# An antibody meets an XRE family transcriptional regulator

One lysine on a helix of this bacterial XRE family transcriptional regulator stands out: the starting antibody surrounds it with acidic side chains and lays an aromatic ring against it. All structures and binding changes here are computed predictions, not laboratory observations.

Target: MPSKLIPAVAETVKSLRKSSGLTQEELAAAAELDRTYISGIERGVRNVSLSSIEKLSNALSMTLPDFFDELRNVLIQRDAD

Starting antibody variable domains: VH: EVQLVQSGAEVKKPGASVKVSCKASGYTFTNYAIHWVRQAPGQGLEWMGRIATETGKTNYAQKFQGRVTMTRDTSISTAYMELSRLRSDDTAVYYCARYPFDYWGQGTLVTVSS VL: QSVLTQPPSVSEAPRQRVTISCSGSSSNFEDLDVHWYQQLPGKAPKLLIYYDSRRAAGVSDRFSGSKSGTSASLAISGLQSEDEADYYCAAEDDNTGDFVFGGGTKLTVL

Predicted complex (target, then binder):
């Protein structure tokens, strides 16, 4: 079965980054992660670590509950497609 | 409920500047970047740039670098686009939109004529 | 900056299917997200499709998007006269944040 979570996390990170008006490079700098790692997450080709999710949430000025609320919404939307 | 309401049409002479406003309502303004897109008469859409409304950080299309300034005032949920050194080929309808462009302003006609 | 090429016009009969293409000039086109907008005469553009194939809220399932290689497509089935409009593809470079629109395609329903 294809993964549901990896593409949902990819969409969530990309959506939040773009809504905030950040480039991948700017998000990477704020999260202290490599830009290629961000690109890999957003393309759905990387299995993101939990610690990286926390760094990304902080860089996006979101609490972890708010980040996971958005991920939940993305999962719901993708299931309806 | 979500609305982007722009300032009214303007007529300018070459060499002048224009500043178009875009007032947001019905959502948390600082959660969404505001983009500016223009459309000359009978022509396609042309992206001008965006502003991150939380931070004020901007990214401008190369064509407009040095002539465009995008700002915002979070206290009144309003974004601004100023284009300087106007010329006749800047005549266009100017739109604001929030990412992912699900909502657009009504457009502001700017006419540049000598 | 990517250049997005669309046919200037397409036409098709009512109730038929039409596709509108969008070709990217850069080798990284398949990594870019493609969005599609409808613009009725005298109106602001309206989002139809985002992230290549995701329909926007309230958009009929007669509209669908796809992307492969250096080309993206918008398909409209069951054509209706109110589908007569200009259609634009757009893409954002995820690295630079630059955004670009295609030249637009005028759809005529004969």
């Amino acid at each position: 079965m294809p993964s549901k979570l990896i593409p949902a996390v990819a969409e969530t990170v990309k959506s939040l980054r773009k809504s905030s008006g950040l480039t991948q490079e700017e998000l990477a700098a704020a999260a202290e992660l490599d830009r290629t790692y961000i690109s890999g997450i957003e393309r759905g080709v990387r299995n993101v670590s939990l610690s990286s999710i926390e760094k990304l949430s902080n860089a996006l000025s979101m609490t972890l509950p708010d980040f996971f609320d958005e991920l939940r919404n993305v999962l719901i939307q993708r299931d309806a497609d | 409920e979500v609305q982007l309401v722009q300032s009214g049409a303007e007529v300018k002479k070459p060499g002048a500047s224009v500043k178009v406003s875009c007032k947001a309502s019905g959502y948390t303004f600082t959660n969404y970047a505001i983009h500016w897109v223009r459309q000359a008469p009978g022509q396609g859409l042309e992206w001008m740039g965006r502003i991150a409304t939380e931070t004020g950080k901007t990214n401008y299309a190369q064509k407009f670098q040095g002539r465009v300034t995008m700002t915002r005032d979070t206290s009144i949920s309003t974004a601004y686009m100023e284009l300087s050194r106007l010329r006749s080929d800047d005549t266009a309808v100017y739109y604001c939109a929030r990412y992912p462009f699900d909502y657009w302003g009504q457009g502001t006609l700017v006419t540049v004529s000598s | 900056q990517s250049v997005l090429t669309q046919p200037p016009s397409v036409s098709e009969a009512p109730r038929q299917r039409v596709t509108i293409s969008c070709s990217g000039s850069s080798s990284n086109f398949e990594d870019l997200d493609v969005h599609w907008y409808q613009q009725l005469p005298g109106k602001a553009p309206k989002l139809l499709i985002y992230y290549d194939s995701r329909r926007a809220a309230g958009v009929s399932d007669r509209f669908s998007g796809s992307k492969s290689g250096t080309s993206a497509s918008l398909a409209i089935s069951g054509l209706q006269s109110e589908d007569e409009a200009d259609y634009y593809c757009a893409a954002e470079d995820d690295n630079t944040g630059d955004f670009v629109f295609g030249g637009g395609t005028k759809l005529t329903v004969l």

Numbering runs sequentially along each chain. Antibody residues are marked heavy-chain or light-chain, and unmarked residues belong to the target.

That lysine is Lys18. It forms salt bridges with light-chain Asp33, Glu92 and Asp94 and rests against heavy-chain Tyr99. Each round below modifies the best design so far.

## The light-chain loops

What does light-chain arginine 54 to valine do to predicted binding?

Result: The effect is strongly negative. The arginine bridges to Glu11 and Asp81 and touches Gln77, despite the like charge of Arg78 nearby. Valine gives no reliable pose, plausibly because a short, uncharged side chain cannot replace those bridges.

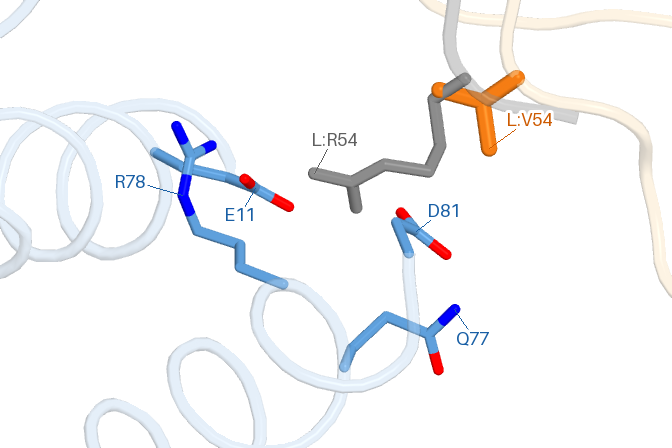
Light-chain arginine 54 to valine, old side chain gray and new orange, with target Glu11, Gln77, Arg78 and Asp81 in blue. The close-ups each come from a single predicted structure, whose polar contacts are dashed; the description keeps to bonds found in a majority of the models.

Is binding better after heavy-chain asparagine 31 to serine and alanine 52 to leucine, plus light-chain arginine 54 to phenylalanine and aspartate 94 to threonine?

Result: No, it is predicted to be far worse. No convincing complex forms. The side chains that bridged to Glu11, Asp81, Arg17 and Lys18 from those light-chain positions are gone, and leucine may crowd Gly21, but no single substitution can be blamed.

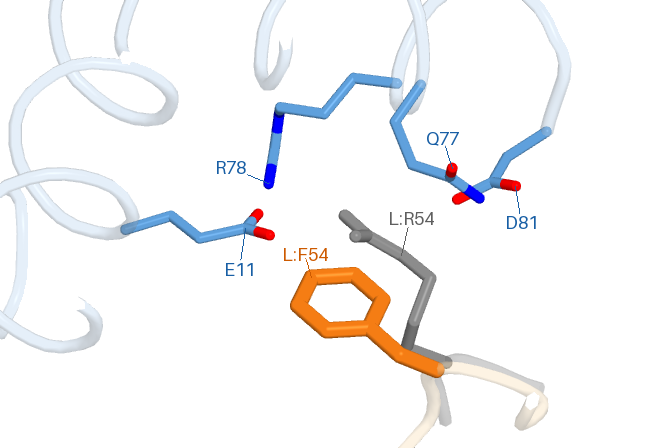
Light-chain arginine 54 to phenylalanine, laid onto the earlier pose, near Glu11 and Asp81.

Does light-chain glycine 97 to proline leave affinity intact?

Result: Predicted affinity actually rises, and the proline is carried forward. Glycine grazes Thr23, while proline makes no lasting contact, so it may help by stiffening its loop. Elsewhere, heavy-chain Ala33 settles against Ser19, light-chain Tyr50 gains a hydrogen bond to Glu11, and light-chain Arg54 leaves Gln77.

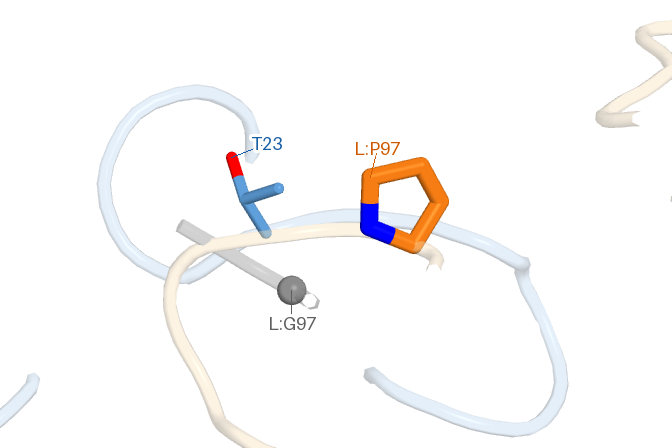
Light-chain glycine 97 to proline, with Thr23.

## Along the helix from Glu11 to Ser19

Is light-chain tyrosine 51 to leucine, with light-chain alanine 56 to methionine, a favourable change?

Result: No, it is modelled as unfavourable. Leucine still lies against Glu11 and Lys14 but lacks the hydroxyl for tyrosine's hydrogen bond to Ser15. Methionine finds no steady partner where alanine brushed Gln77.

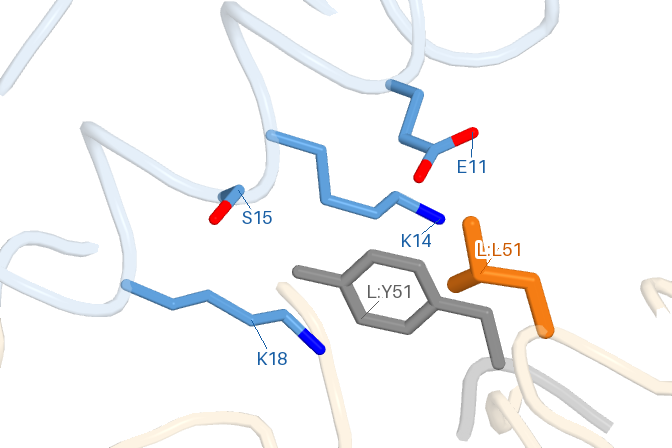
Light-chain tyrosine 51 to leucine, with Glu11, Lys14, Ser15 and Lys18.

What is the effect of pairing light-chain tyrosine 51 to leucine with heavy-chain alanine 33 to serine?

Result: Negative for predicted binding. The serine makes a backbone hydrogen bond with Ser19, but leucine only skims Glu11 and Lys14, and the Ser15 bond disappears again. The shared leucine is the likely culprit, though neither round isolates it.

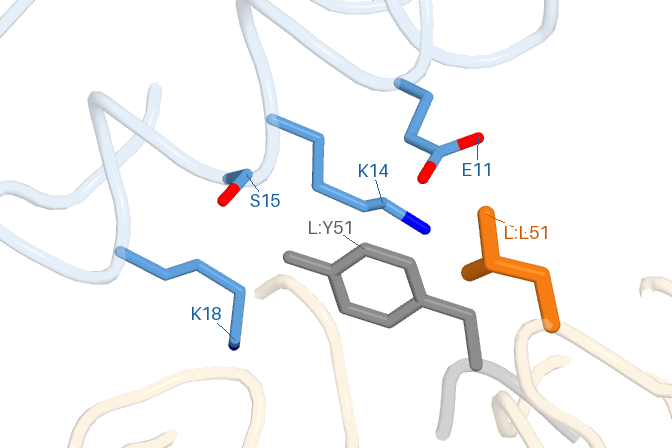
Light-chain tyrosine 51 to leucine, beside Glu11, Lys14 and Ser15.

## Around Lys14 and Lys18

Is binding better after light-chain glutamate 92 to aspartate and proline 97 to glycine?

Result: No, the prediction is about unchanged, and neither is adopted. The shorter acid still touches and bridges to Lys18, and glycine again grazes Thr23. Since proline helped earlier, aspartate may be offsetting its removal.

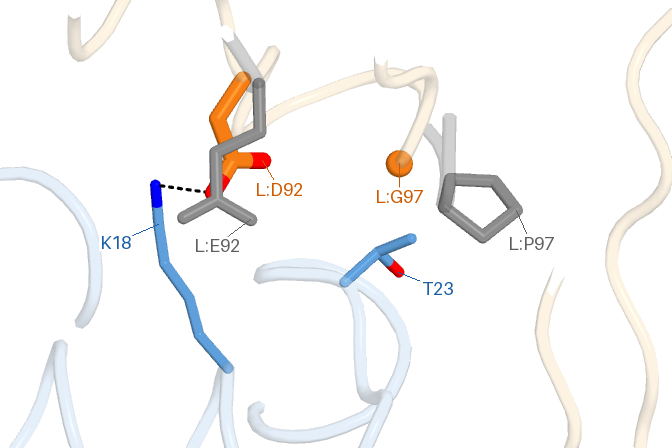
Light-chain glutamate 92 to aspartate and proline 97 to glycine, with Lys18 and Thr23.

Does heavy-chain tyrosine 99 to phenylalanine preserve affinity?

Result: No, computed affinity drops. Only a hydroxyl is removed, and both rings press against Lys18, so the contacts do not explain the loss.

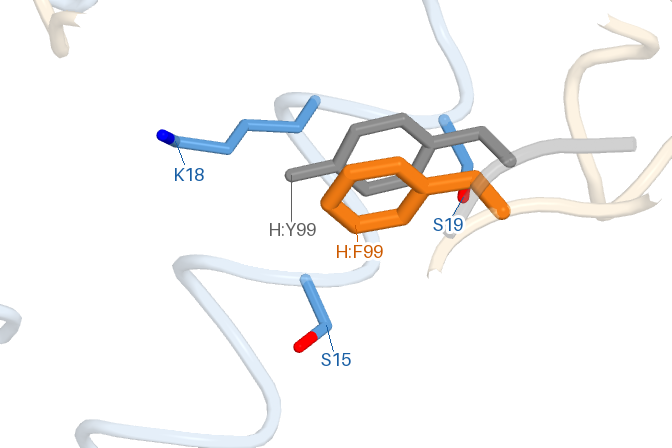
Heavy-chain tyrosine 99 to phenylalanine, with Ser15, Lys18 and Ser19.

Would light-chain aspartate 33 to glutamate be favourable for binding?

Result: No, it is predicted to be unfavourable. Glutamate keeps the Lys14 salt bridge and adds packing there, but its extra length seems to disturb the neighbours. Light-chain Tyr51 loses its Ser15 bond, while light-chain Asp94 leaves Gln24 and trades its Arg17 salt bridge for a backbone hydrogen bond there and a bridge to Lys14.

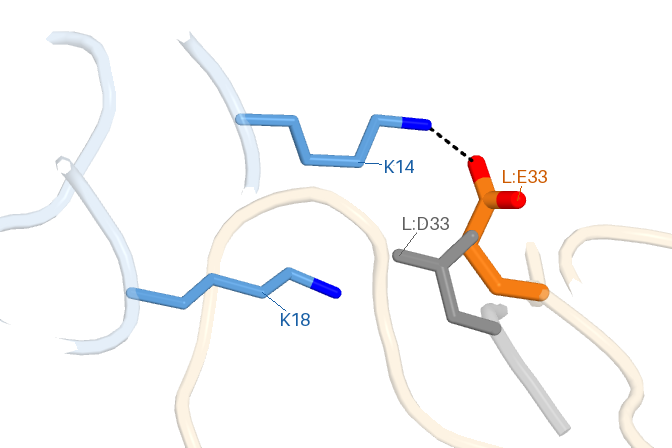
Light-chain aspartate 33 to glutamate, with Lys14 and Lys18.

How does binding respond to heavy-chain asparagine 31 to phenylalanine and tyrosine 99 to phenylalanine, plus light-chain glutamate 92 to aspartate and aspartate 94 to asparagine?

Result: Positively, in the prediction, and all four join the best design so far. Heavy-chain Phe31 reaches Met62 and Asp66, where asparagine only brushed Ser19. Heavy-chain Phe99 and light-chain Asp92 retain the Lys18 contacts.

Light-chain Asn94 replaces salt bridges to Arg17 and Lys18 with hydrogen bonds and adds a backbone bond with Gln24. Being neutral, it also avoids a like charge beside Glu42. That relief may matter, but the credit belongs to the combination.

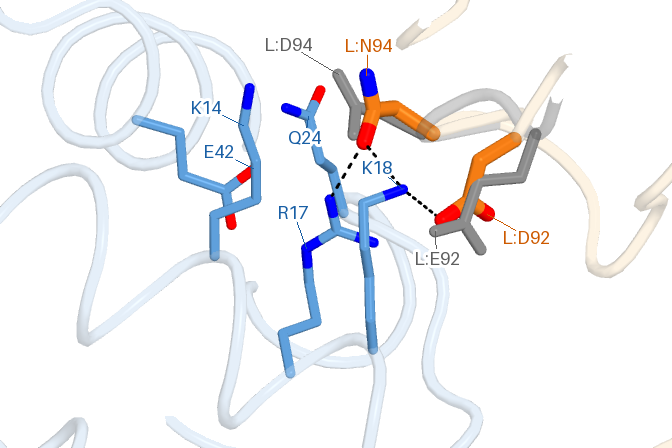
Light-chain aspartate 94 to asparagine and glutamate 92 to aspartate, with Arg17, Lys18, Gln24 and Glu42.

## The heavy-chain loops near Ser19

Is binding better after heavy-chain proline 100 to isoleucine?

Result: No, modelled binding is worse. Neither residue holds a target contact, which suggests an effect through loop shape. Next door, heavy-chain Phe99 shifts from Lys18 to Ser15, and light-chain Asn94 loses its packing against Gln24.

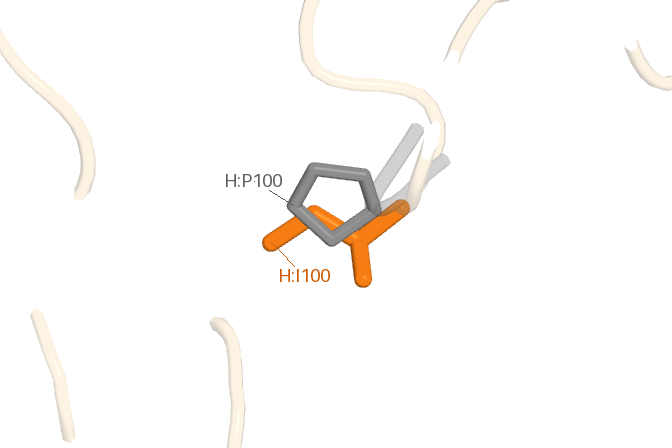
Heavy-chain proline 100 to isoleucine, with no target residue close enough to draw.

Does affinity hold when heavy-chain proline 100 to isoleucine comes with heavy-chain alanine 33 to valine?

Result: Predicted affinity actually increases, and both are kept. Valine retains backbone hydrogen bonding to Ser19, and isoleucine lightly touches Lys18. Heavy-chain Phe99 now spans Ser15, Lys18 and Ser19, and heavy-chain Tyr32 meets Ser19, although heavy-chain Phe31 leaves Met62 and Asp66. Isoleucine alone hurt, so valine makes the difference here, perhaps by changing how the loops fit together.

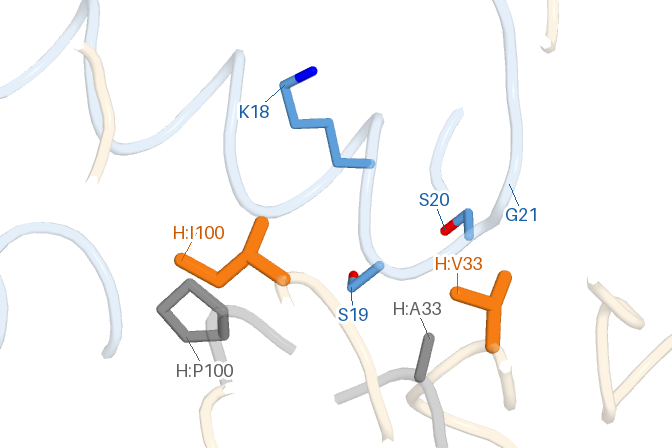
Heavy-chain alanine 33 to valine and proline 100 to isoleucine, with Lys18, Ser19, Ser20 and Gly21.

## From Glu11 across both chains

Are light-chain tyrosine 50 to isoleucine and threonine 96 to glycine favourable together?

Result: No, they are predicted to be highly unfavourable. The tyrosine, a framework residue, hydrogen bonds to Glu11, whereas isoleucine has no stable contact. Glycine skims Thr23 as threonine did, but may loosen its loop. Either could contribute.

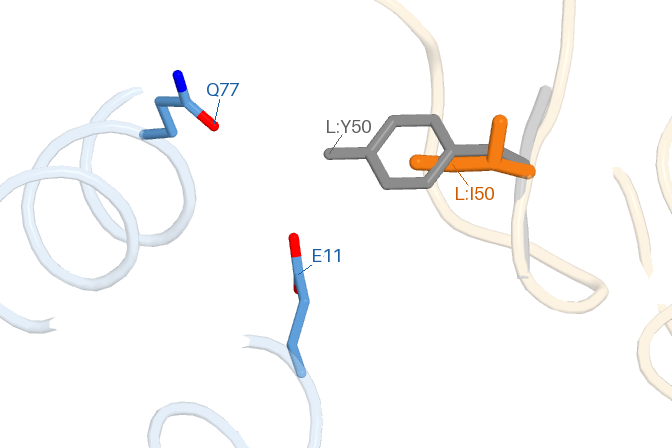
Light-chain tyrosine 50 to isoleucine, with Glu11 and Gln77.

What is the effect of heavy-chain phenylalanine 31 to tyrosine with light-chain aspartate 33 to tyrosine, tyrosine 50 to arginine and arginine 54 to leucine?

Result: Strongly negative for predicted binding, with no dependable pose. Light-chain Asp33 had bridged to Lys14 and Lys18, and light-chain Arg54 to Glu11 and Asp81. Losing those charge pairs is a plausible cause, though the substitutions cannot be separated.

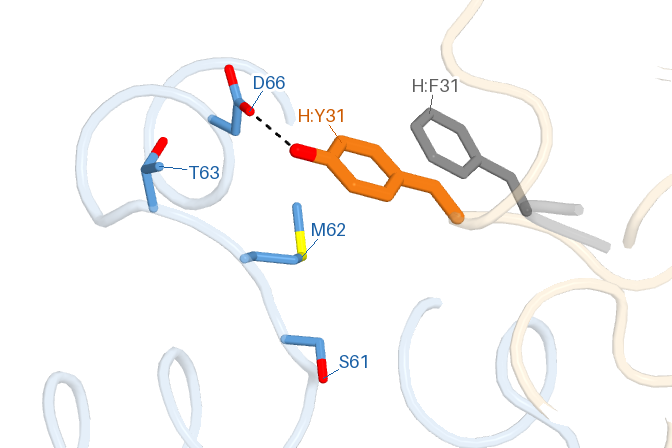
Heavy-chain phenylalanine 31 to tyrosine, with Ser61, Met62, Thr63 and Asp66.

Is binding better after heavy-chain valine 33 to serine with light-chain aspartate 33 to glutamine, arginine 54 to asparagine and aspartate 92 to histidine?

Result: No, it is expected to be far worse, and the antibody cannot be placed reliably. Both remaining acids that bridge to Lys18 vanish, along with the arginine. Merely polar side chains may be poor substitutes for matched charges.

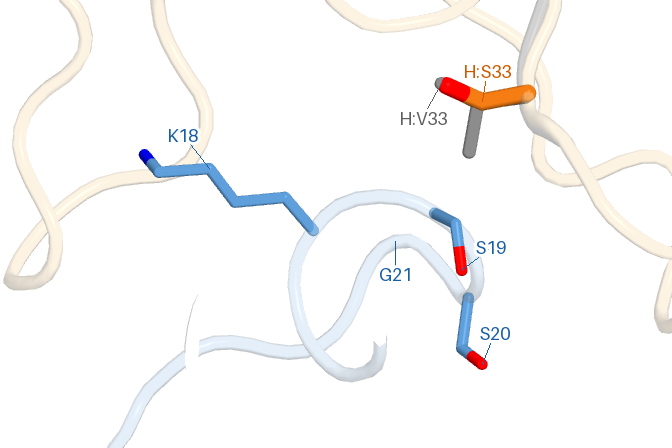
Heavy-chain valine 33 to serine, laid onto the earlier pose, with Lys18, Ser19, Ser20 and Gly21.

Is affinity intact after heavy-chain isoleucine 100 to aspartate and light-chain tyrosine 51 to leucine?

Result: No, predicted affinity falls sharply, leaving no trustworthy pose. The tyrosine had covered Glu11, Lys14 and Lys18 and bonded to Ser15. Its replacement accompanied smaller losses earlier, so a poorly accommodated charge at heavy-chain position 100 may add to the damage.

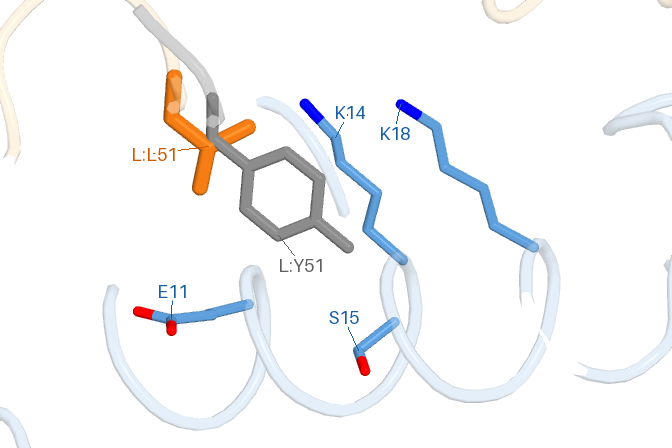
Light-chain tyrosine 51 to leucine, near Glu11, Lys14, Ser15 and Lys18.

## The whole interface

The best design overall comes from round 11 and is predicted to bind far better than the start, with a confidently modelled interface. It carries heavy-chain Phe31, Val33, Phe99 and Ile100, and light-chain Asp92, Asn94 and Pro97.

Final design: VH: EVQLVQSGAEVKKPGASVKVSCKASGYTFTFYVIHWVRQAPGQGLEWMGRIATETGKTNYAQKFQGRVTMTRDTSISTAYMELSRLRSDDTAVYYCARFIFDYWGQGTLVTVSS VL: QSVLTQPPSVSEAPRQRVTISCSGSSSNFEDLDVHWYQQLPGKAPKLLIYYDSRRAAGVSDRFSGSKSGTSASLAISGLQSEDEADYYCAADDNNTPDFVFGGGTKLTVL

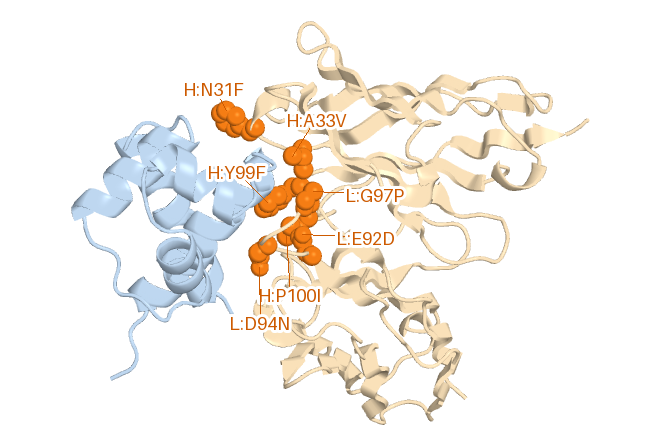
The final complex, target pale blue and antibody pale orange, with side chains that differ from the start as orange spheres.

The predictions favour matched charges: short acids at light-chain 33 and 92 for the Lys14 and Lys18 patch, and arginine at light-chain 54 for Glu11 and Asp81. They also favour tyrosines at light-chain 50 and 51, hydrogen bonding to Glu11 and Ser15, with proline at light-chain 97 as likely loop support.

In combination, they favour a neutral amide at light-chain 94, where Arg17, Lys18 and Glu42 mix charges, and a ring over Lys18 at heavy-chain 99, accompanied by heavy-chain Val33 and Ile100. They argue against removing the arginine, lengthening light-chain Asp33, or trading either light-chain tyrosine for an aliphatic side chain.